Designing a minibinder for muconolactone Delta-isomerase

The target is muconolactone Delta-isomerase from the Bacteroidota/Chlorobiota group.

Target sequence: MNCIQAILTIDIDNLPANFQEIIKEEQAKIAQWKEEGILENFFLRQSKNGAVIIFKNVSQEQVETHMTTLPLYPLRKSIEYFPLIKQF

Starting binder sequence: SKEEKREEPVKLAEGMLEELLGQAKNLEEKGSIKLAVIVAESLLNYLKRTLAKLEEEGEEAKEQVERIKEMIKVAEEAYEKYKRLLKEAENQ

This is the structural model for those sequences.
């Protein structure tokens, strides 16, 4: 199965005062992607400065577009995209 | 300062407006109209959230509120344009 990995890094040194509200809205968007069938996996990074999101059934162009809908997108330091072939 | 804290979201919004309108235009040029609609909508929703937060500050944020309202007008025009283009493409 072909997947797209998105690795999100945020600048945790400059978090806005409403960061917890933003995280709640972020979680709602992730749940929406699962319901839509485009979320394969979601991970919080152990570095506590971002997430790894594995998408399925969508192109990289669609993944890049979906990432713009995340409440954390304006706070991104970087997003890296890697096409993957799921083995298991 | 309080003035710098009110100005920070406006500057971030200006950057997001430029970036996402550029992305939507690139998608339009590639024929990816449905994706351009999604990007324009995400920009509009972001600007509206920013407006709501600034409006909580009342009269002290009046200048910032008006600047965000101007950006919302631009984003709404882009969003409505891409929705029209999508409807036209689906009727072909």
């Amino acid at each position: 199965m072909n997947c797209i990995q998105a690795i999100l890094t945020i600048d945790i040194d400059n978090l806005p005062a409403n960061f917890q509200e933003i995280i709640k809205e972020e979680q709602a968007k992730i749940a929406q992607w699962k319901e839509e069938g485009i979320l394969e996996n979601f991970f919080l990074r152990q570095s506590k400065n971002g997430a790894v999101i594995i998408f399925k059934n969508v192109s990289q162009e669609q993944v890049e577009t979906h990432m713009t809908t995340l409440p954390l997108y304006p706070l991104r330091k970087s997003i890296e995209y890697f096409p993957l072939i799921k083995q298991f | 300062s309080k003035e710098e804290k009110r100005e920070e979201p406006v500057k971030l919004a200006e950057g997001m407006l430029e970036e996402l309108l550029g992305q939507a235009k690139n998608l339009e040029e590639k024929g990816s109209i449905k994706l351009a609609v999604i990007v324009a909508e995400s920009l509009l929703n972001y600007l509206k959230r920013t407006l709501a937060k600034l409006e909580e500050e009342g009269e002290e944020a009046k200048e910032q509120v008006e600047r965000i309202k101007e950006m919302i007008k631009v984003a709404e025009e882009a969003y409505e344009k891409y929705k029209r283009l999508l409807k036209e493409a689906e009727n072909q």

Every structure and binding effect described here is a computed prediction, and none has been measured.

Problem 1. The starting design is the first incumbent, the best design so far. What does the double replacement L35F/Y46E, in the binder's second helix, do to it?

Solution. Predicted binding is greatly reduced. Binder L35 rests against target E61, Q62 and T65, and binder Y46 against target P74, but the variant cannot be placed reliably on the target. Phenylalanine may crowd the first site, and glutamate may be a poor cover for the proline ring. Since they arrive together, neither can be singled out.

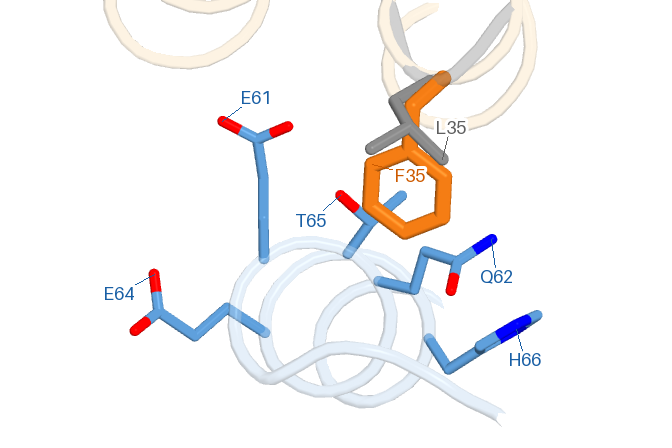
L35F is laid onto the earlier pose near target E61, Q62, E64, T65 and H66, with the old side chain gray, the new one orange and target residues blue. The close-ups each come from a single predicted structure, whose polar contacts are dashed; the description keeps to bonds found in a majority of the models.

Problem 2. How does V39A, one turn further along the second helix, compare with the incumbent?

Solution. It sharply reduces predicted binding. Binder V39 touches target T65, and with alanine no dependable complex emerges. Valine's two methyl groups probably fill a space beside the threonine that alanine cannot reach.

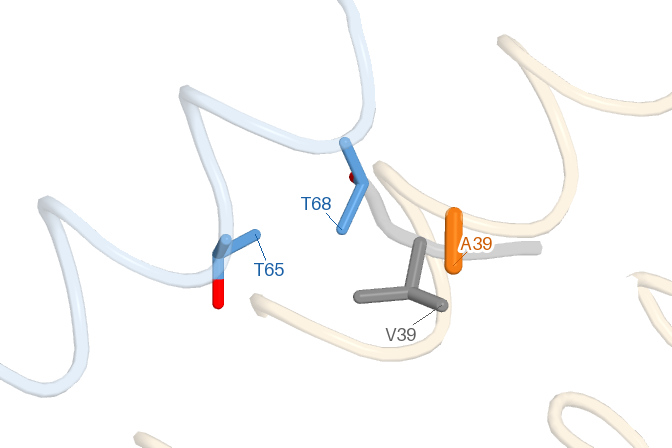
V39A is overlaid on the earlier pose beside target T65 and T68.

Problem 3. K53E reverses a charge late in the second helix. What follows?

Solution. Predicted binding is improved, and K53E enters the incumbent. Binder K53 forms a salt bridge with target E21, whereas E53 makes a hydrogen bond to target N18. A carboxylate is a good acceptor for an asparagine amide, and exposed salt bridges are often worth little, which may explain why the exchange pays.

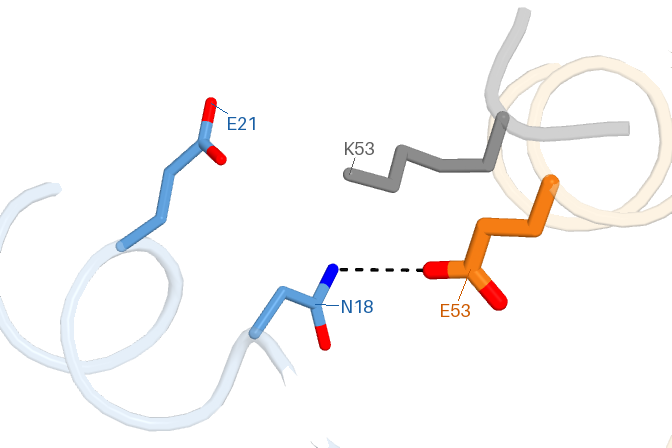
K53E is shown with target N18 and E21.

Problem 4. What happens with L27R, in the binder's first helix?

Solution. The replacement greatly reduces predicted binding. Binder L27 lies against target E61, while the arginine variant has no trustworthy placement. Arginine might seem a natural partner for glutamate, but binder K30 already pairs with that residue. Leucine probably supplies a compact nonpolar surface for the glutamate's carbon stem, a role less suited to a long, charged side chain.

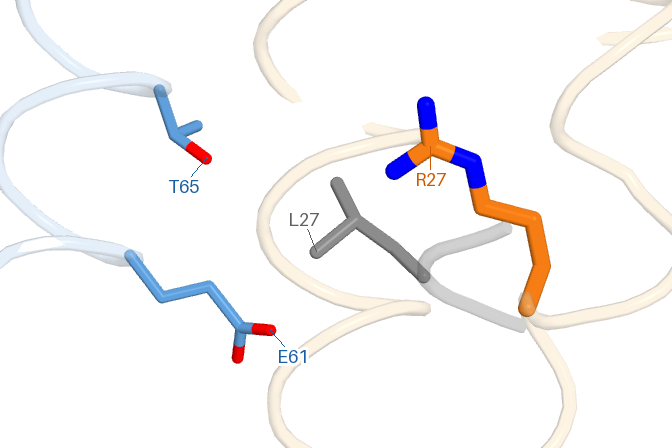
L27R is set onto the earlier pose next to target E61 and T65.

Problem 5. How does the incumbent respond to M16E, near the middle of the first helix?

Solution. Predicted binding is strongly reduced. Binder M16 nestles against target Y73 and P74, and with glutamate the binder's position becomes uncertain. Flexible, nonpolar methionine suits those two rings, whereas a carboxylate would probably shed water there with little in return.

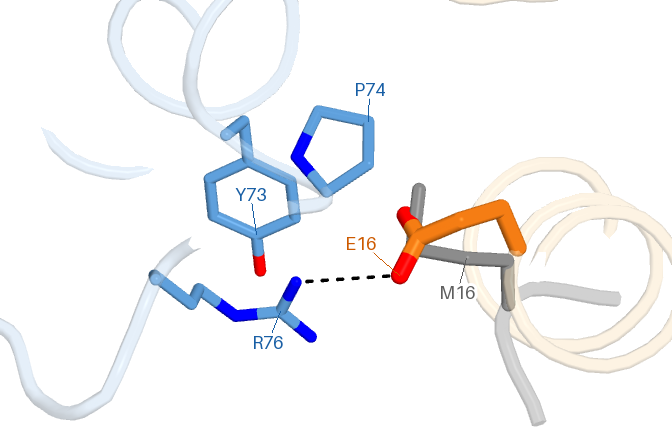
M16E appears with target Y73, P74 and R76.

Problem 6. E19Y puts an aromatic ring in the first helix. What is its effect?

Solution. Here predicted binding is greatly reduced. Binder E19 makes a hydrogen bond to target Y73 and a salt bridge with target R76, and the variant yields no convincing bound arrangement. Tyrosine can form hydrogen bonds, but it lacks the negative charge that probably secures this spot.

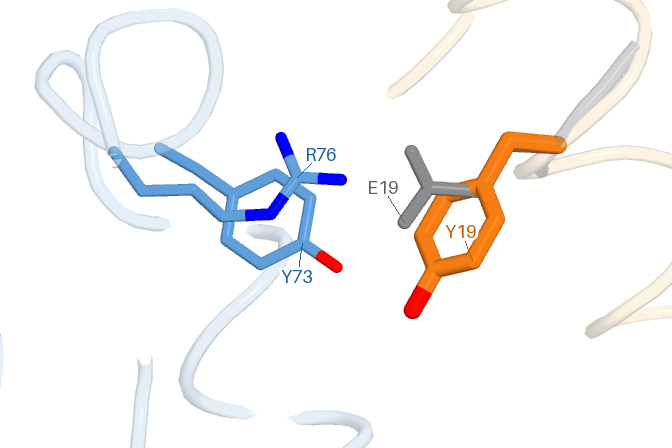
E19Y is superimposed on the earlier pose with target Y73 and R76.

Problem 7. What does S32H do in the loop between the binder's first two helices?

Solution. It reduces predicted binding by a wide margin. Binder S32 hydrogen-bonds to target E61, and the histidine variant cannot be positioned with confidence. A rigid ring close to the backbone may be unable to reproduce the geometry of serine's hydroxyl.

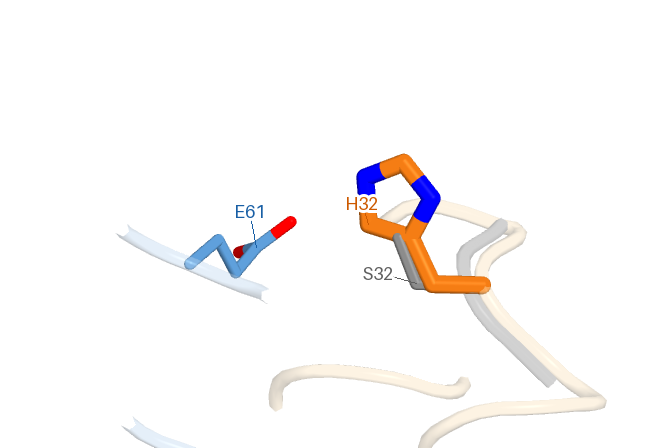
S32H is drawn beside target E61.

Problem 8. E19G removes a side chain from the first helix altogether. How does it fare?

Solution. Predicted binding is severely reduced. Glycine cannot make binder E19's links to target Y73 and R76, and no reliable complex is found. It may also loosen the helix, but the simplest inference covering both glycine and tyrosine is that the carboxylate matters.

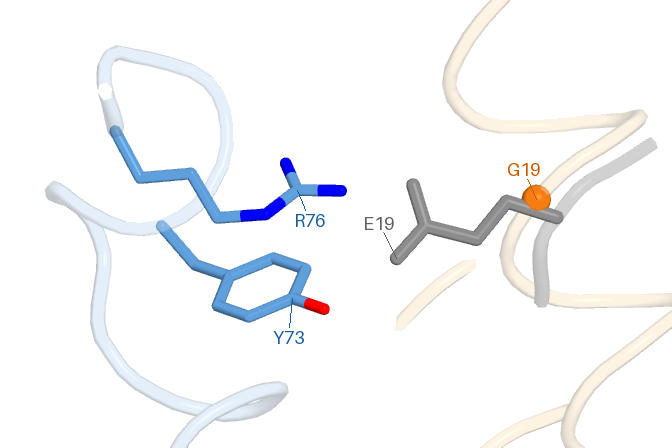
E19G is shown alongside target Y73 and R76.

Problem 9. What comes of Q23K, which adds a positive charge to the first helix?

Solution. Predicted binding is greatly improved, making Q23K/K53E the incumbent. Binder Q23 only grazes target E64, T65 and T68, whereas K23 settles against T68. Lysine's long carbon chain probably fits the threonine's methyl group better. The nearby negative charge of target E64 could also help, although no salt bridge to it is seen.

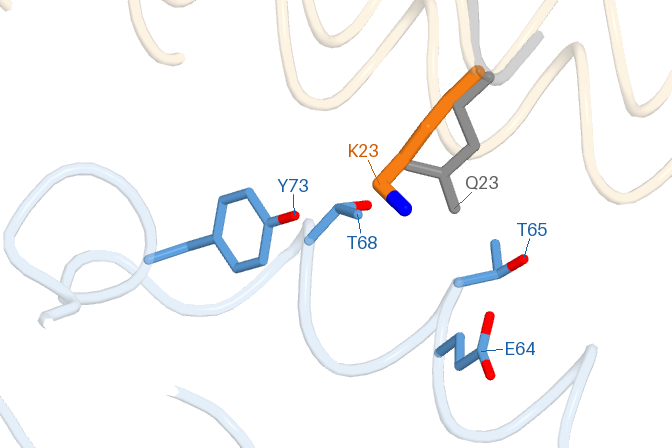
Q23K is displayed among target E64, T65, T68 and Y73.

Problem 10. L12W enlarges a side chain earlier in the first helix. Where does that leave the design?

Solution. Predicted binding is reduced, so leucine stays. Binder L12 and W12 both lean on target P74. Elsewhere, binder S42 gains a hydrogen bond to the backbone of target T68 and loses its contact with target T69. The bulky ring may shift the way the binder sits, though the local contacts alone do not explain the loss.

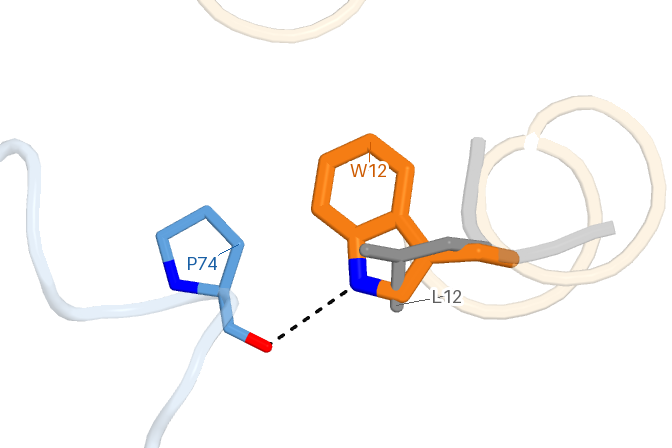
L12W is pictured with target P74.

Problem 11. This trial combines a replacement in the middle of the second helix with one near its end. What does S42A/E56K do?

Solution. The pair improves predicted binding, and the incumbent becomes Q23K/S42A/K53E/E56K. Binder S42 hydrogen-bonds to target T68 and touches both T68 and T69, while A42 keeps only the T69 contact. Binder position 56 has no lasting contact with the target before or after, and binder E53 now presses against target N18. Alanine favors helices, and K56 might offset the charge of neighboring E53, but the trial does not separate their contributions.

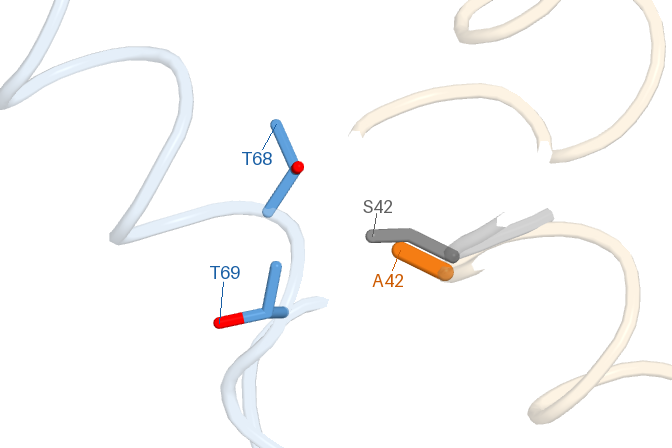
S42A is seen with target T68 and T69.

Problem 12. V39L lengthens a nonpolar side chain in the second helix. What is the result?

Solution. Leucine reduces predicted binding and is not kept. Binder V39 contacts target T65, and L39 reaches T68 as well. Binder E19 also gains packing against target Y73, but binder I38 loses touch with target T65. Taken with V39A, this suggests a space sized for valine, where a larger residue gains contacts at its neighbor's expense.

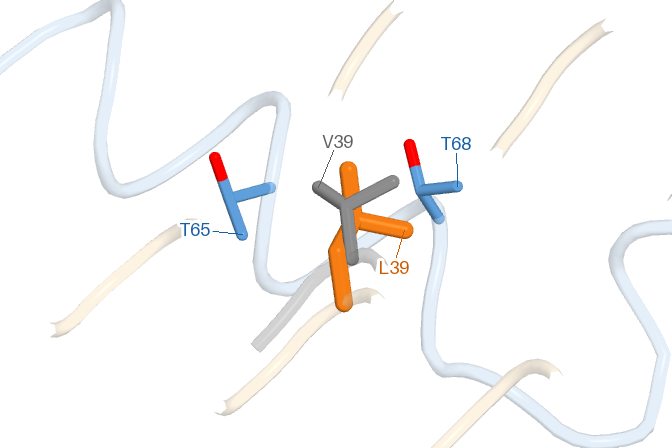
V39L is shown next to target T65 and T68.

Problem 13. How does E19Y, in the first helix, behave in the present incumbent?

Solution. Once again, predicted binding is greatly reduced. Binder E19 still engages target Y73 and R76, and tyrosine again leaves the bound arrangement unresolved. The replacements gained in between apparently cannot make up for the missing carboxylate.

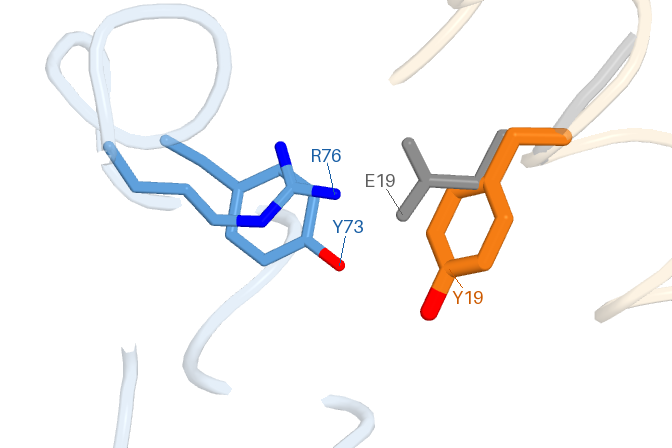
E19Y is laid over the earlier design's pose near target Y73 and R76.

Problem 14. What does L12M, an unbranched replacement in the first helix, bring?

Solution. Predicted binding is essentially unchanged, and the incumbent stands. Binder M12 preserves leucine's contact with target P74 and adds one with target L75, to no clear benefit. Set beside L12W, this suggests that the site accepts medium-sized nonpolar chains more readily than a large ring.

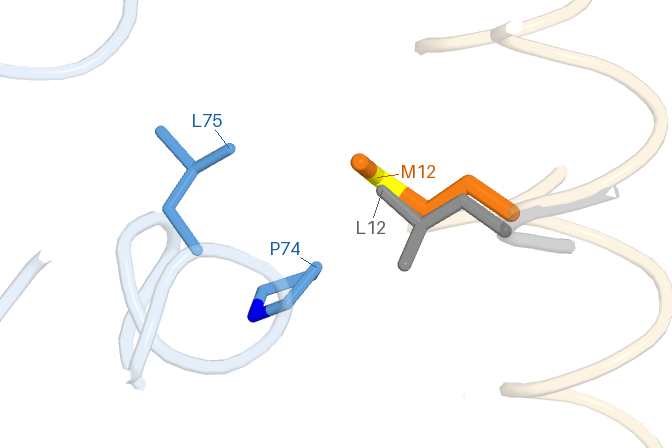
L12M appears beside target P74 and L75.

Problem 15. What happens when S32R places arginine in the binder's loop?

Solution. It leaves predicted binding about the same, so serine is retained. Binder S32's hydrogen bond to target E61 gives way to a salt bridge and packing between R32 and that same glutamate. Size alone therefore seems not to explain S32H, although that trial used an earlier incumbent. Flexible arginine may reach the carboxylate in a way histidine cannot.

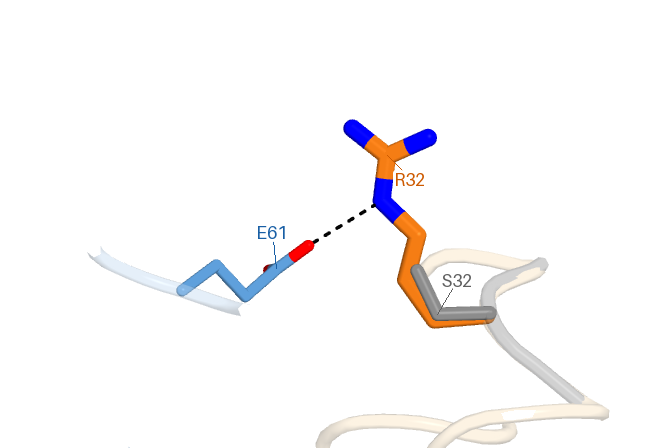
S32R is pictured next to target E61.

Problem 16. K23A shortens a side chain in the first helix. How does the variant compare?

Solution. Its predicted binding is greatly reduced, and lysine stays. Binder K23 lies along target T68, while the alanine variant has no well-defined place on the target. Lysine outperforms both glutamine and alanine here, which points to its reach, its charge or both.

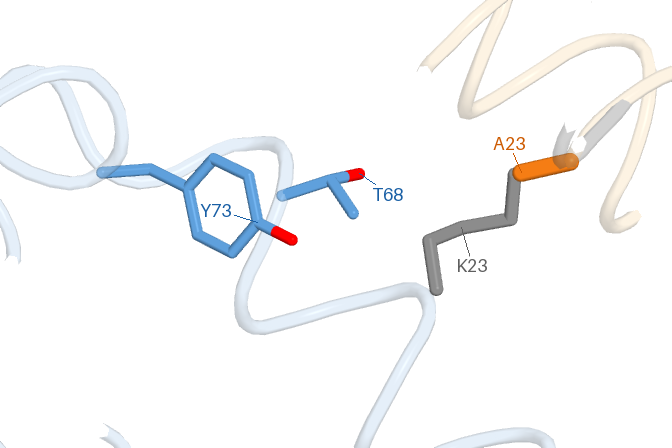
K23A is drawn with target T68 and Y73.

The best design overall is Q23K/S42A/K53E/E56K, with greatly improved predicted binding relative to the start and a confidently modelled interface.

Final binder sequence: SKEEKREEPVKLAEGMLEELLGKAKNLEEKGSIKLAVIVAEALLNYLKRTLAELEKEGEEAKEQVERIKEMIKVAEEAYEKYKRLLKEAENQ

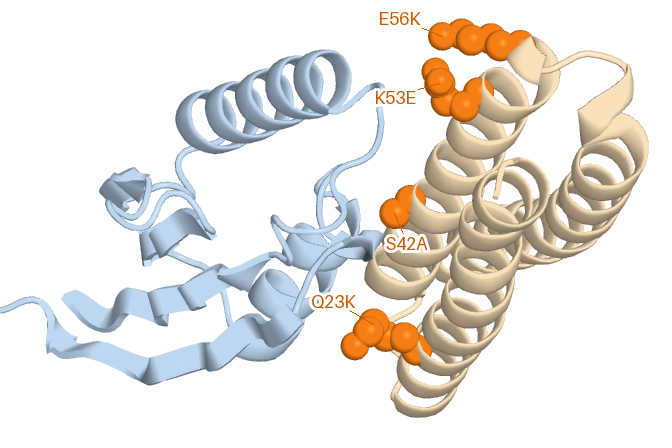
The whole final complex has the target in pale blue and the binder in pale orange, with side chains that differ from the start as orange spheres.

The predictions favor a binder whose first two helices combine closely fitted packing with a few polar anchors. On the first helix, they favor a medium-sized nonpolar residue, leucine or methionine, at position 12 against target P74, methionine at 16 against target Y73 and P74, and glutamate at 19 for target Y73 and R76. Lysine at binder position 23 joins binder L20 on target T68. Around target E61, the favored binder has L27 for packing, K30 for a salt bridge, and a hydrogen-bond donor that fits, serine or arginine, at 32.

On the second helix, the predictions favor valine at 39, which joins binder L35 and I38 on target T65, while binder Y46 covers target P74. Binder A42 meets target T69, though it is supported only together with K56. Glutamate is preferred to lysine at binder position 53, beside target N18, despite the like charge of target E21 nearby. In the final model, binder R49 also forms a salt bridge with target E25 and rests on target P71. Its role, like those of binder L20, K30 and I38, is untested by replacement.

The predictions argue against glutamate at binder position 16, arginine at 27, histidine at 32, tryptophan at 12 and the pair L35F/Y46E. They also disfavor removing the carboxylate at 19, shortening the lysine at 23, and shrinking or enlarging the valine at 39. On this surface, they appear to reward the right size and chemistry more than simply adding contacts.